The site on this target, a GGDEF domain-containing protein from Actinomycetota, posed a problem of mixed chemistry. A binder had to cover alanine-rich helices that offered little side chain to grip, satisfy the backbone hydrogen bonds of an exposed strand edge, and accommodate a scattering of arginines and histidines. Every structure and outcome described here was computed, and none was measured.

Target sequence: MSTAAGTDSTGQGHDPPAGSYWSALLADEEERVARYGLGAGILLVAFGRELLHHLDDADRLLAEARILGLIDRHLGWTDRTAVVAPGRLGVVVVPSTAADLARRAALMHHGLRERGLDVEVAYAYRRDEGGLRAAAARADAALDTVLARRWASEWPVPVRTDEERRRY

Starting sequence of the 74-residue minibinder: MTREEYVRQVKDLLEEFRSSEDPEERKLLAFILSQIMPFYNGEGDFIITSGAYDSLDVDETIREGERIVEEDEQ

The two are predicted to dock like this:
């Protein structure tokens, strides 16, 4: 399975061009974050592959809107959201510490699971090297990895199921 | 984030955990701690999987956080 990494390695594949709304949002927020020395991070929410395969465009858009509404309670006034790709939502969290980002991600994931929504959440904290764009790429790659592992599990391949020891 | 900032965040989470009497809050705090500990070396990123919260070993997670703090104080 070809796991598209973030925008830095494989972003030209099936995704929108570099001038997408998400890409522009990251650039705008990076300028502000760097100027004021703010801590910041990226949080991504994606539908499980089984769910995404069974939704038509209208139902997918409704599900995306529902999820945005449900996570809004965990967002501050300065946080920004966007649809990154079909079935993938992005949040720029500013200001934030790494622990605050993890706390928000955990609360969102838990809250969405309580409502029966089949989603995964990934996040990455901004580093000075690479900024928000690199953090978004790392979060995308992590999310792709988790979704690929779920896909393999949903298509039972007994040979591989017991070899993973690390948490993800 | 620097090593000092990381250890401070671990200390803060442990203090919040110790001061809480709510089992659900304690589990959430332990989960957050578990999400930041494996990426201590600064190059990793955090990720939440659908099963990681449900299967969390709270006691072992807290003990591991305490070891991190003890090692830093030496």
């Amino acid at each position: 399975m070809s796991t598209a990494a973030g925008t830095d390695s494989t972003g030209q594949g099936h995704d929108p061009p570099a001038g997408s709304y998400w890409s522009a949002l990251l650039a705008d927020e990076e300028e502000r974050v760097a100027r004021y020395g703010l801590g910041a991070g990226i949080l991504l929410v994606a539908f499980g592959r089984e769910l995404l395969h069974h939704l038509d465009d209208a139902d997918r858009l409704l599900a995306e809107a529902r999820i945005l509404g449900l996570i809004d309670r965990h967002l501050g006034w300065t946080d920004r959201t966007a649809v990154v790709a079909p079935g993938r939502l992005g949040v720029v969290v500013v200001p934030s510490t790494a622990a605050d980002l993890a706390r928000r991600a955990a609360l969102m994931h838990h809250g969405l699971r309580e409502r029966g929504l089949d989603v995964e959440v990934a996040y990455a904290y901004r580093r000075d090297e690479g900024g928000l764009r690199a953090a978004a790429a790392r979060a995308d790659a992590a999310l792709d990895t988790v979704l690929a592992r779920r896909w393999a599990s949903e298509w039972p391949v007994p040979v591989r199921t017991d070899e993973e020891r690390r948490r993800y | 984030m620097t090593r000092e900032e990381y250890v401070r965040q671990v200390k803060d989470l442990l203090e919040e955990f110790r001061s809480s009497e709510d089992p659900e809050e304690r589990k959430l705090l332990a989960f957050i701690l578990s999400q930041i500990m494996p990426f201590y070396n600064g190059e990793g990123d955090f990720i939440i999987t659908s099963g990681a919260y449900d299967s969390l070993d709270v006691d072992e997670t807290i003990r591991e956080g305490e070891r991190i703090v003890e090692e830093d104080e030496q």

In the starting model, the binder's second helix lay against the target helix bearing Ala102, Ala106 and Leu107, while its short strand paired with the target's Val121 and Tyr123. Each trial modified the best design so far, the template. Throughout, residues numbered up to 74 are the binder's, and higher numbers are the target's.

## Trial 1: Leu29Ala/Tyr53Arg

Next to the starting design, the Leu29Ala/Tyr53Arg variant was predicted to bind worse. Leu29, on the second helix, had only grazed target Arg103, while Tyr53, in the loop after the strand, had rested on His110. The variant could not be placed reliably, so its contacts were unknown. An arginine near target Arg113 may have been unwelcome, but the two effects could not be separated.

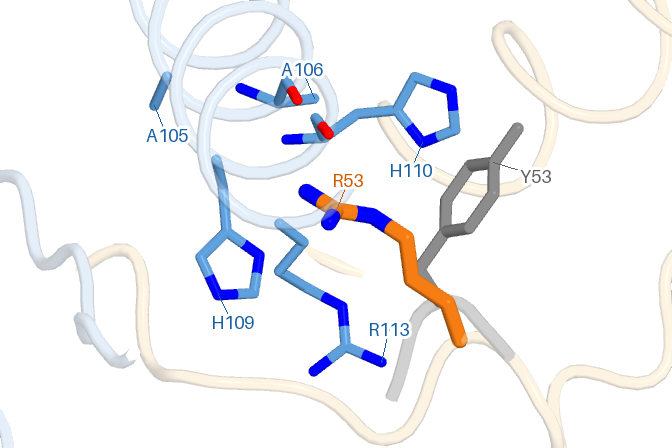
Tyr53Arg near target His110 and Arg113, with the variant laid onto the earlier pose (old side chain gray, new orange, target residues blue). These views use one predicted model apiece and draw its polar contacts as dashes; the description keeps to bonds found in a majority of the models.

## Trial 2: Glu43Arg

For predicted binding, Glu43Arg was essentially inconsequential. Glu43, in the loop before the strand, had formed a salt bridge with target Arg127, whereas the arginine found no lasting partner. That ion pair apparently contributed little, as is common where water competes for the charges. The starting design remained the template.

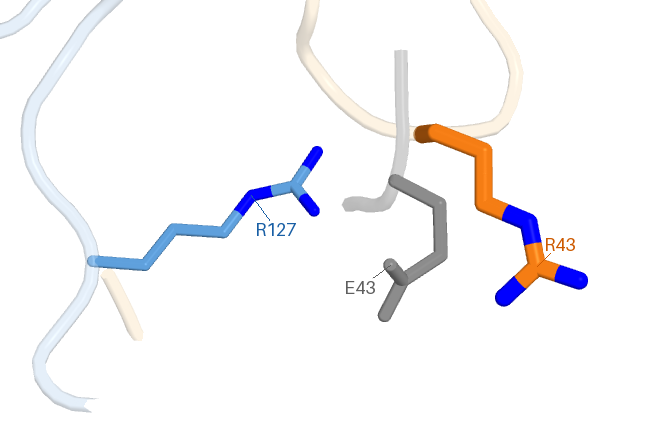
Glu43Arg with target Arg127.

## Trial 3: Phe46Gly

For Phe46Gly, predicted binding was much higher. Phe46, on the binder's strand, had both packed against target Tyr123 and hydrogen-bonded to it backbone to backbone. Glycine kept only the backbone bond, but new contacts appeared around it: Gly44 paired with the backbone of target Tyr125, Ile47 reached Leu143, and Ile32 reached Leu107. The Glu16 salt bridge to Arg103 and the packing of Ile48 on Val121 were lost.

Glycine usually favors strands poorly, so the likely inference was that the ring had kept the binder from seating fully. This variant became the template.

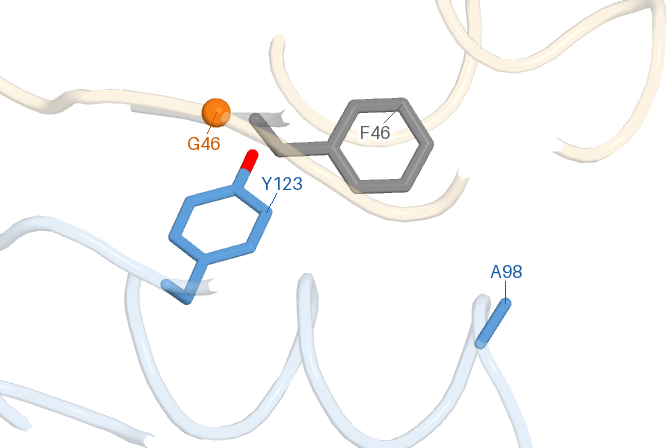
Phe46Gly with target Ala98 and Tyr123.

## Trial 4: Phe31Tyr/Ser50Ala

Compared with the new template, Phe31Tyr/Ser50Ala bound worse in the prediction. On the second helix, Tyr31 kept the phenylalanine's contact with target Ala106, reached His110 and hydrogen-bonded to His109. In the loop, Ala50 gave up the serine's hydrogen bonds to Asp118 and Arg150, but touched Asp118, kept the backbone bond to Glu120 and added one to Val119. With bonds both gained and lost, the contacts did not settle the cause, and the pair was dropped.

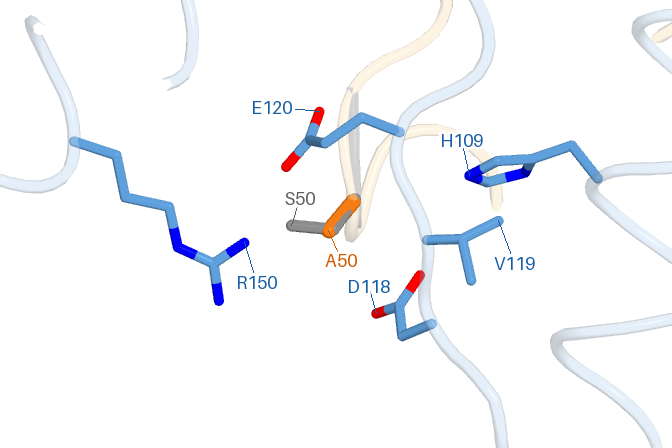
Ser50Ala with target Asp118, Val119, Glu120 and Arg150.

## Trial 5: Phe31Gln/Ile48Ser

For modelled binding, Phe31Gln/Ile48Ser was very harmful. Ile48, on the strand, had nestled among target Ala105, Ala106, His109 and Tyr123 while pairing with the Val121 backbone. Serine lost all of this and touched Val146 instead as the binder shifted, and Gln31 scarcely reached Ala106. A small polar residue plausibly could not anchor the strand in that largely nonpolar recess, although the glutamine may have contributed.

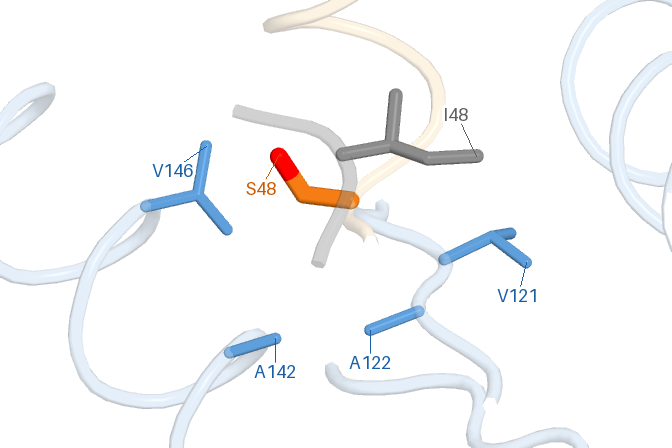
Ile48Ser near target Val121, Ala122 and Val146, with the old binder laid onto the new pose.

## Trial 6: Leu28Phe

For Leu28Phe, computed binding was much lower. At this second-helix position, phenylalanine lay against the same target residues as leucine, Leu107 and His110. Elsewhere, Ile32 came away from Leu107 and Thr49 from Val146, while Ser50 gained contact with Asp118. The larger, rigid ring may have disturbed the fit between the helices, though the contacts only partly explained so large a penalty.

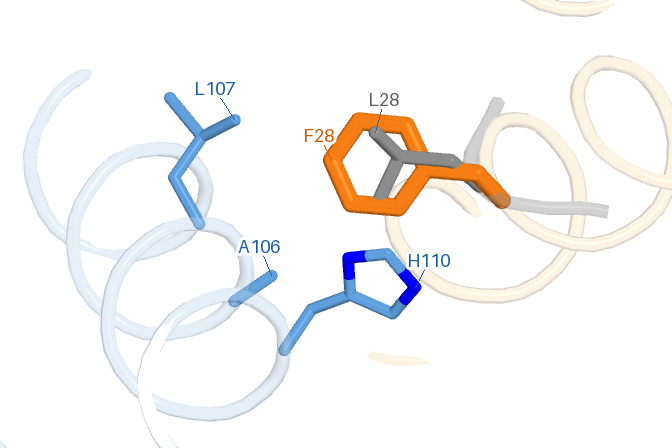
Leu28Phe with target Ala106, Leu107 and His110.

## Trial 7: Glu16Gln

The Glu16Gln variant was predicted to bind about as well as the template. Glu16, on the first helix, had no persistent target contact in this background, and glutamine made none either. Removing an unpaired charge seemed to cost little, and the template was retained.

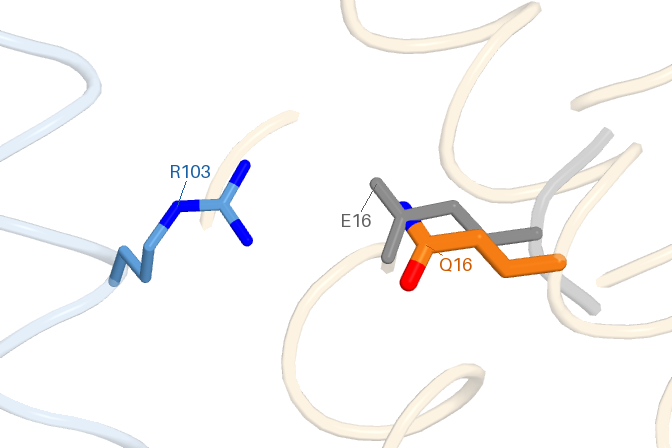
Glu16Gln with target Arg103.

## Trial 8: Leu28Gln/Tyr53Leu

In the prediction, Leu28Gln/Tyr53Leu was severely detrimental to binding. Gln28 still touched target His110, even hydrogen-bonding to it, but left Leu107. Leu53 kept the tyrosine's contact with Arg113 but not with His110, and Ser50 lost its hydrogen bond to Asp118. One or both substitutions probably thinned the nonpolar cover around His110. Since phenylalanine had also fared badly at position 28, shape appeared to matter there as well as hydrophobicity.

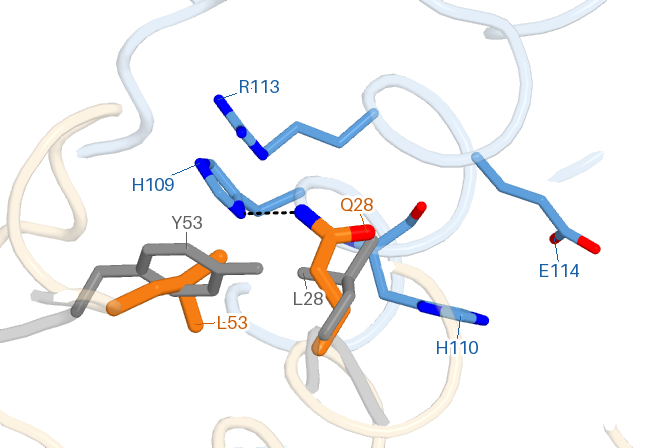
Leu28Gln/Tyr53Leu near target His109, His110 and Arg113, with the old binder laid onto the new pose.

## Trial 9: Ile36Tyr/Gly44Glu

For Ile36Tyr/Gly44Glu, predicted binding was higher. Ile36, on the second helix, had fallen just short of target Ala99 and Ala102. Tyrosine covered both and hydrogen-bonded to the Ala99 backbone, a good match for a helix whose small side chains leave the main chain accessible. In the loop, Glu44 traded the glycine's backbone bond to Tyr125 for packing against Ala98 and Tyr125.

Binder Met1 also gained contact with Ala98, and the Glu16 bridge to Arg103 returned, while Phe39 left Tyr123. Neither substitution could be credited alone, and both entered the template.

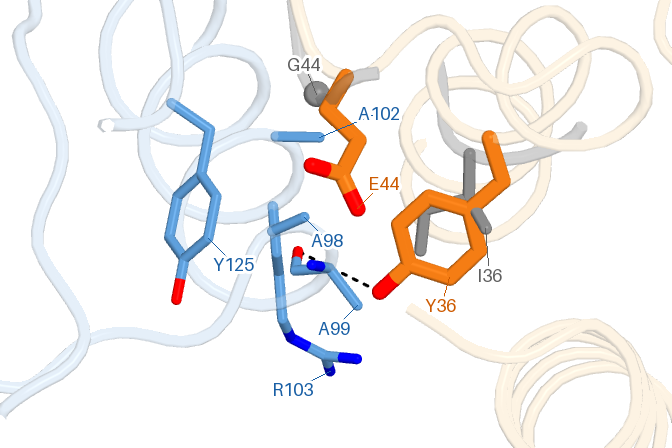
Ile36Tyr/Gly44Glu with target Ala98, Ala99, Ala102 and Tyr125.

## Trial 10: Gly46Phe/Asp54Gln

Next to this updated template, Gly46Phe/Asp54Gln was expected to bind far worse. The restored ring packed on target Tyr123 again, while Phe31 lost His109, Phe39 moved from Ala99 to Tyr123, and Glu44 exchanged Ala98 for a salt bridge with Arg127. In the loop, Gln54 lost the aspartate's packing and salt bridge with Arg113. Renewed crowding at position 46 agreed with trial 3, so the value of the Asp54 bridge remained uncertain.

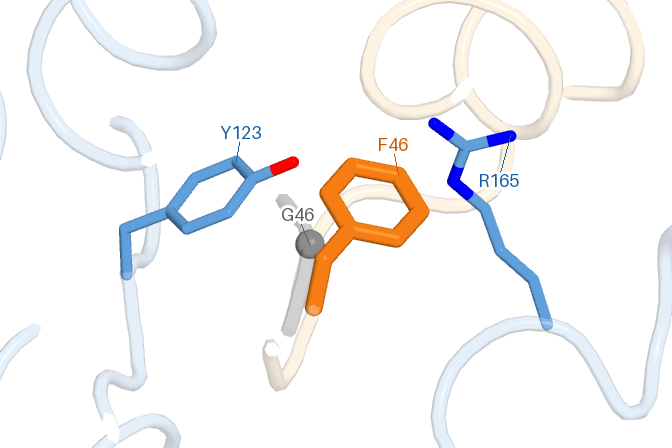
Gly46Phe with target Tyr123 and Arg165.

## Trial 11: Ile47Val

For computed binding, Ile47Val made little difference. On the strand, isoleucine had touched target Ala122, Ala142, Leu143 and Val146, while the shorter valine kept only Ala122 and Val146. A beta-branched hydrophobe suits both a strand and this nonpolar patch, and the extra reach seemed dispensable. Ile47 stayed in the template.

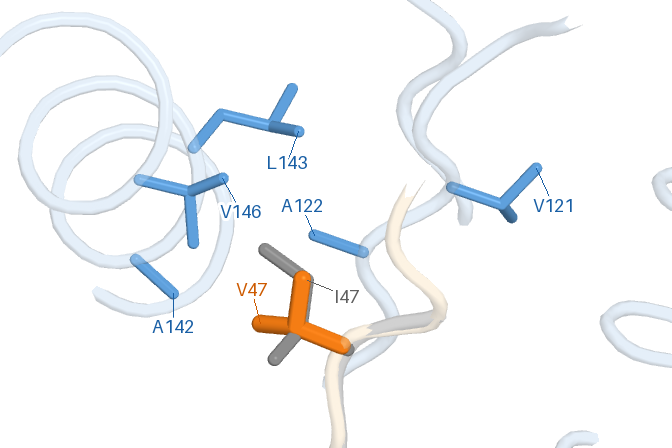
Ile47Val with target Ala122, Ala142, Leu143 and Val146.

## Trial 12: Glu16Gln/Glu44Lys

For Glu16Gln/Glu44Lys, modelled binding was lower. Lys44 packed on target Ala98 and Tyr125 as the glutamate had, but Gln16 lost the salt bridge to Arg103. Glu16Gln had been neutral in trial 7, when that bridge was absent, so the earlier result did not clear it here. The broken bridge, a more positive binder facing an arginine-rich surface, or both could have been responsible.

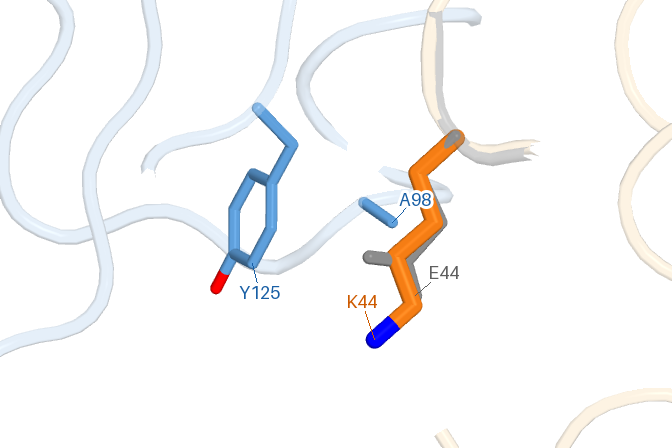
Glu44Lys with target Ala98 and Tyr125.

## Trial 13: Asp45Arg/Thr49Ser

Against the template, Asp45Arg/Thr49Ser was predicted to bind much worse. Asp45, at the start of the strand, had bridged target Arg127 and Arg138, hydrogen-bonded to the Tyr125 backbone and packed on Ala124. Arginine kept only the Ala124 contact. Just past the strand, Ser49 lost the threonine's packing on Val146, and binder Glu24 ended up near the like charge of target Glu114. Replacing an acid with a base between two arginines was the likeliest culprit, though it was not tested alone.

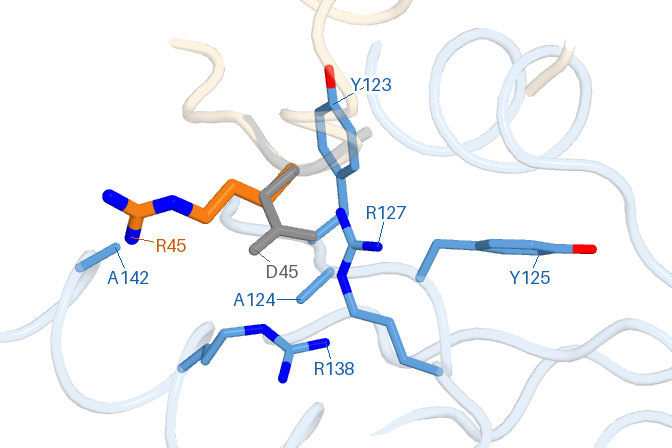
Asp45Arg with target Ala124, Tyr125, Arg127 and Arg138.

## Trial 14: Ile48Val

Ile48Val was close to neutral for predicted binding. Valine lost the isoleucine's contact with target Tyr123 but still packed on Ala105, Ala106 and His109 and paired with the Val121 backbone. Nearby, Ser50 gained hydrogen bonds to His109, while Phe31, Ile32 and Gln35 gave up some contacts. Set beside the serine variant of trial 5, this suggested that nonpolar character mattered more than exact length. The template was unchanged.

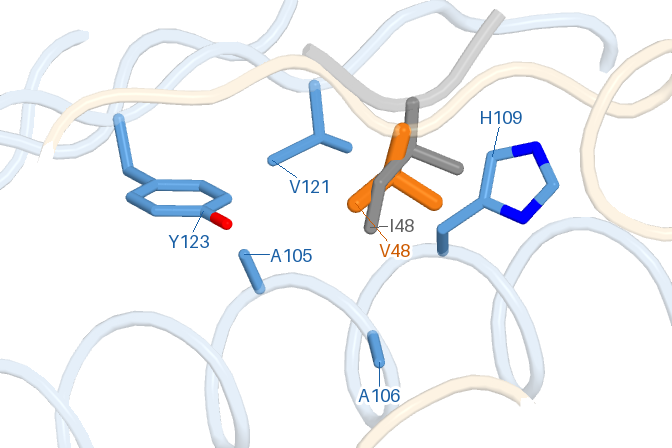
Ile48Val with target Ala105, Ala106, His109, Val121 and Tyr123.

## Trial 15: Gly46Arg/Tyr53Leu

For Gly46Arg/Tyr53Leu, expected binding was far lower. Arg46 kept the backbone bond and packed on target Tyr123, much as phenylalanine had, while Leu53 held His110 but lost Arg113. Despite some new contacts around the strand, the second helix loosened: Phe31 left His109, Ile32 left Leu107, and Gln35 lost its backbone bond to Tyr123. Bulk at position 46 again looked obstructive, although Tyr53Leu had also appeared in a poor variant in trial 8.

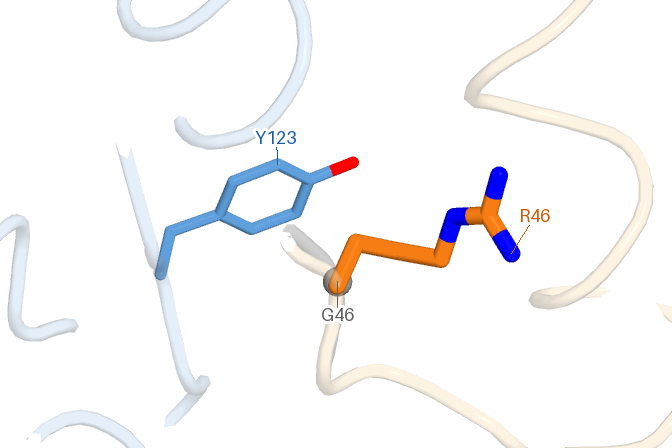
Gly46Arg with target Tyr123.

## Trial 16: Ile32Leu/Asp45Trp

Relative to the template, Ile32Leu/Asp45Trp bound worse in the model. On the second helix, Leu32 preserved the contacts with target Arg103 and Leu107. Trp45 spread over Ala124, Arg138 and Ala142 but forfeited the aspartate's salt bridges and its hydrogen bond to Tyr125. The Glu16 bridge and the Tyr36 hydrogen bond also disappeared. As in trial 13, the site seemed to prefer a carboxylate at position 45, though a cost from Leu32 could not be excluded.

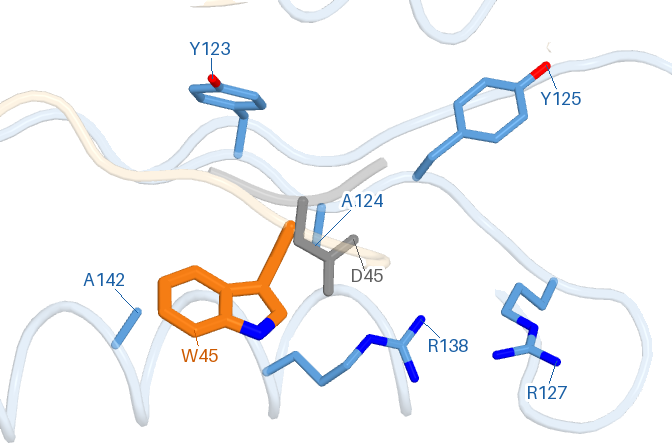
Asp45Trp with target Ala124, Arg127, Arg138 and Ala142.

## Trial 17: Phe31Asn/Ser50Ala

For predicted binding, Phe31Asn/Ser50Ala was of little consequence. Phe31 had packed on target Ala106 and His109, whereas asparagine only brushed Ala106. Ala50 lost the serine's packing on Asp118 and backbone bond to Glu120. Other contacts may have compensated, as binder Leu28 reached Ala106, Glu24 reached His110 and Thr49 reached Glu120, though further contacts were lost too.

Neither Phe31 nor Ser50 therefore appeared essential. That cast some suspicion on Tyr31 in trial 4, albeit in a different template, and strengthened the case against Ser48 in trial 5. The pair was not adopted.

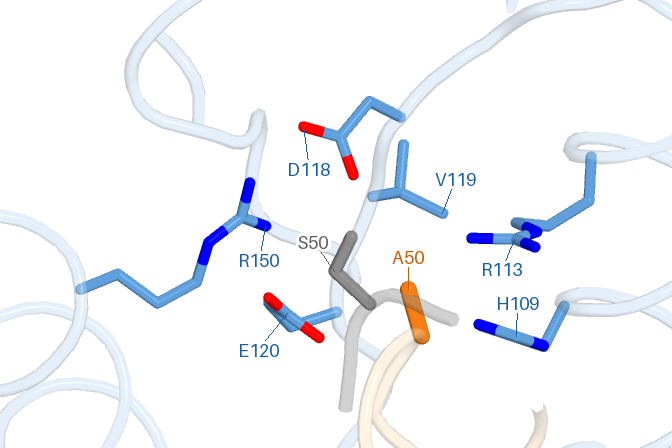
Ser50Ala with target His109, Arg113, Asp118 and Glu120.

## The final design and what the target favored

The best design was the template from trial 9, carrying Ile36Tyr/Gly44Glu/Phe46Gly. It was predicted to bind far better than the starting design, with a confidently modelled interface.

Final sequence: MTREEYVRQVKDLLEEFRSSEDPEERKLLAFILSQYMPFYNGEEDGIITSGAYDSLDVDETIREGERIVEEDEQ

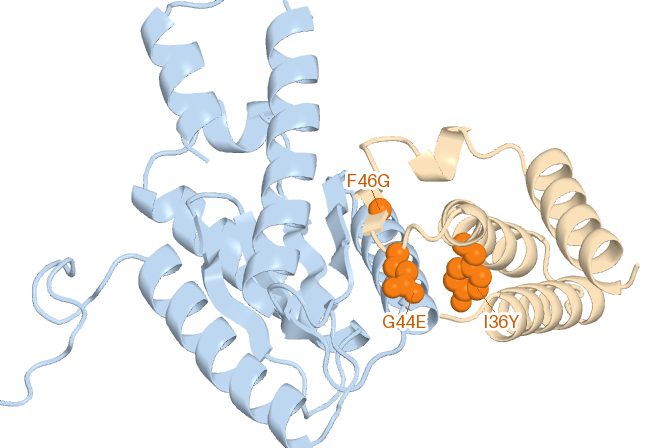
The whole final complex, with the target pale blue, the binder pale orange and side chains that differ from the start as orange spheres.

The predictions favored a binder strand paired closely with the target's Val121 and Tyr123, with glycine at position 46 and branched hydrophobes, isoleucine or valine, at 47 and 48. On the second helix they favored leucine at 28 against target Leu107 and His110, and they preferred Tyr36 together with Glu44 over the patch around Ala98, Ala99 and Ala102.

On evidence from paired substitutions only, they also favored keeping Asp45 between target Arg127 and Arg138, Tyr53 against His110 and Arg113, and perhaps Glu16 and Asp54 opposite Arg103 and Arg113. The side chains of Phe31, Glu43 and Ser50 looked more negotiable.

The clearest things to avoid were bulk at position 46 and phenylalanine at 28, followed by a small polar residue at 48 and positive charge at 44, 45 or 53. Above all, the predictions appeared to reward a close fit of strand and helix together, even when that meant giving up a side-chain contact.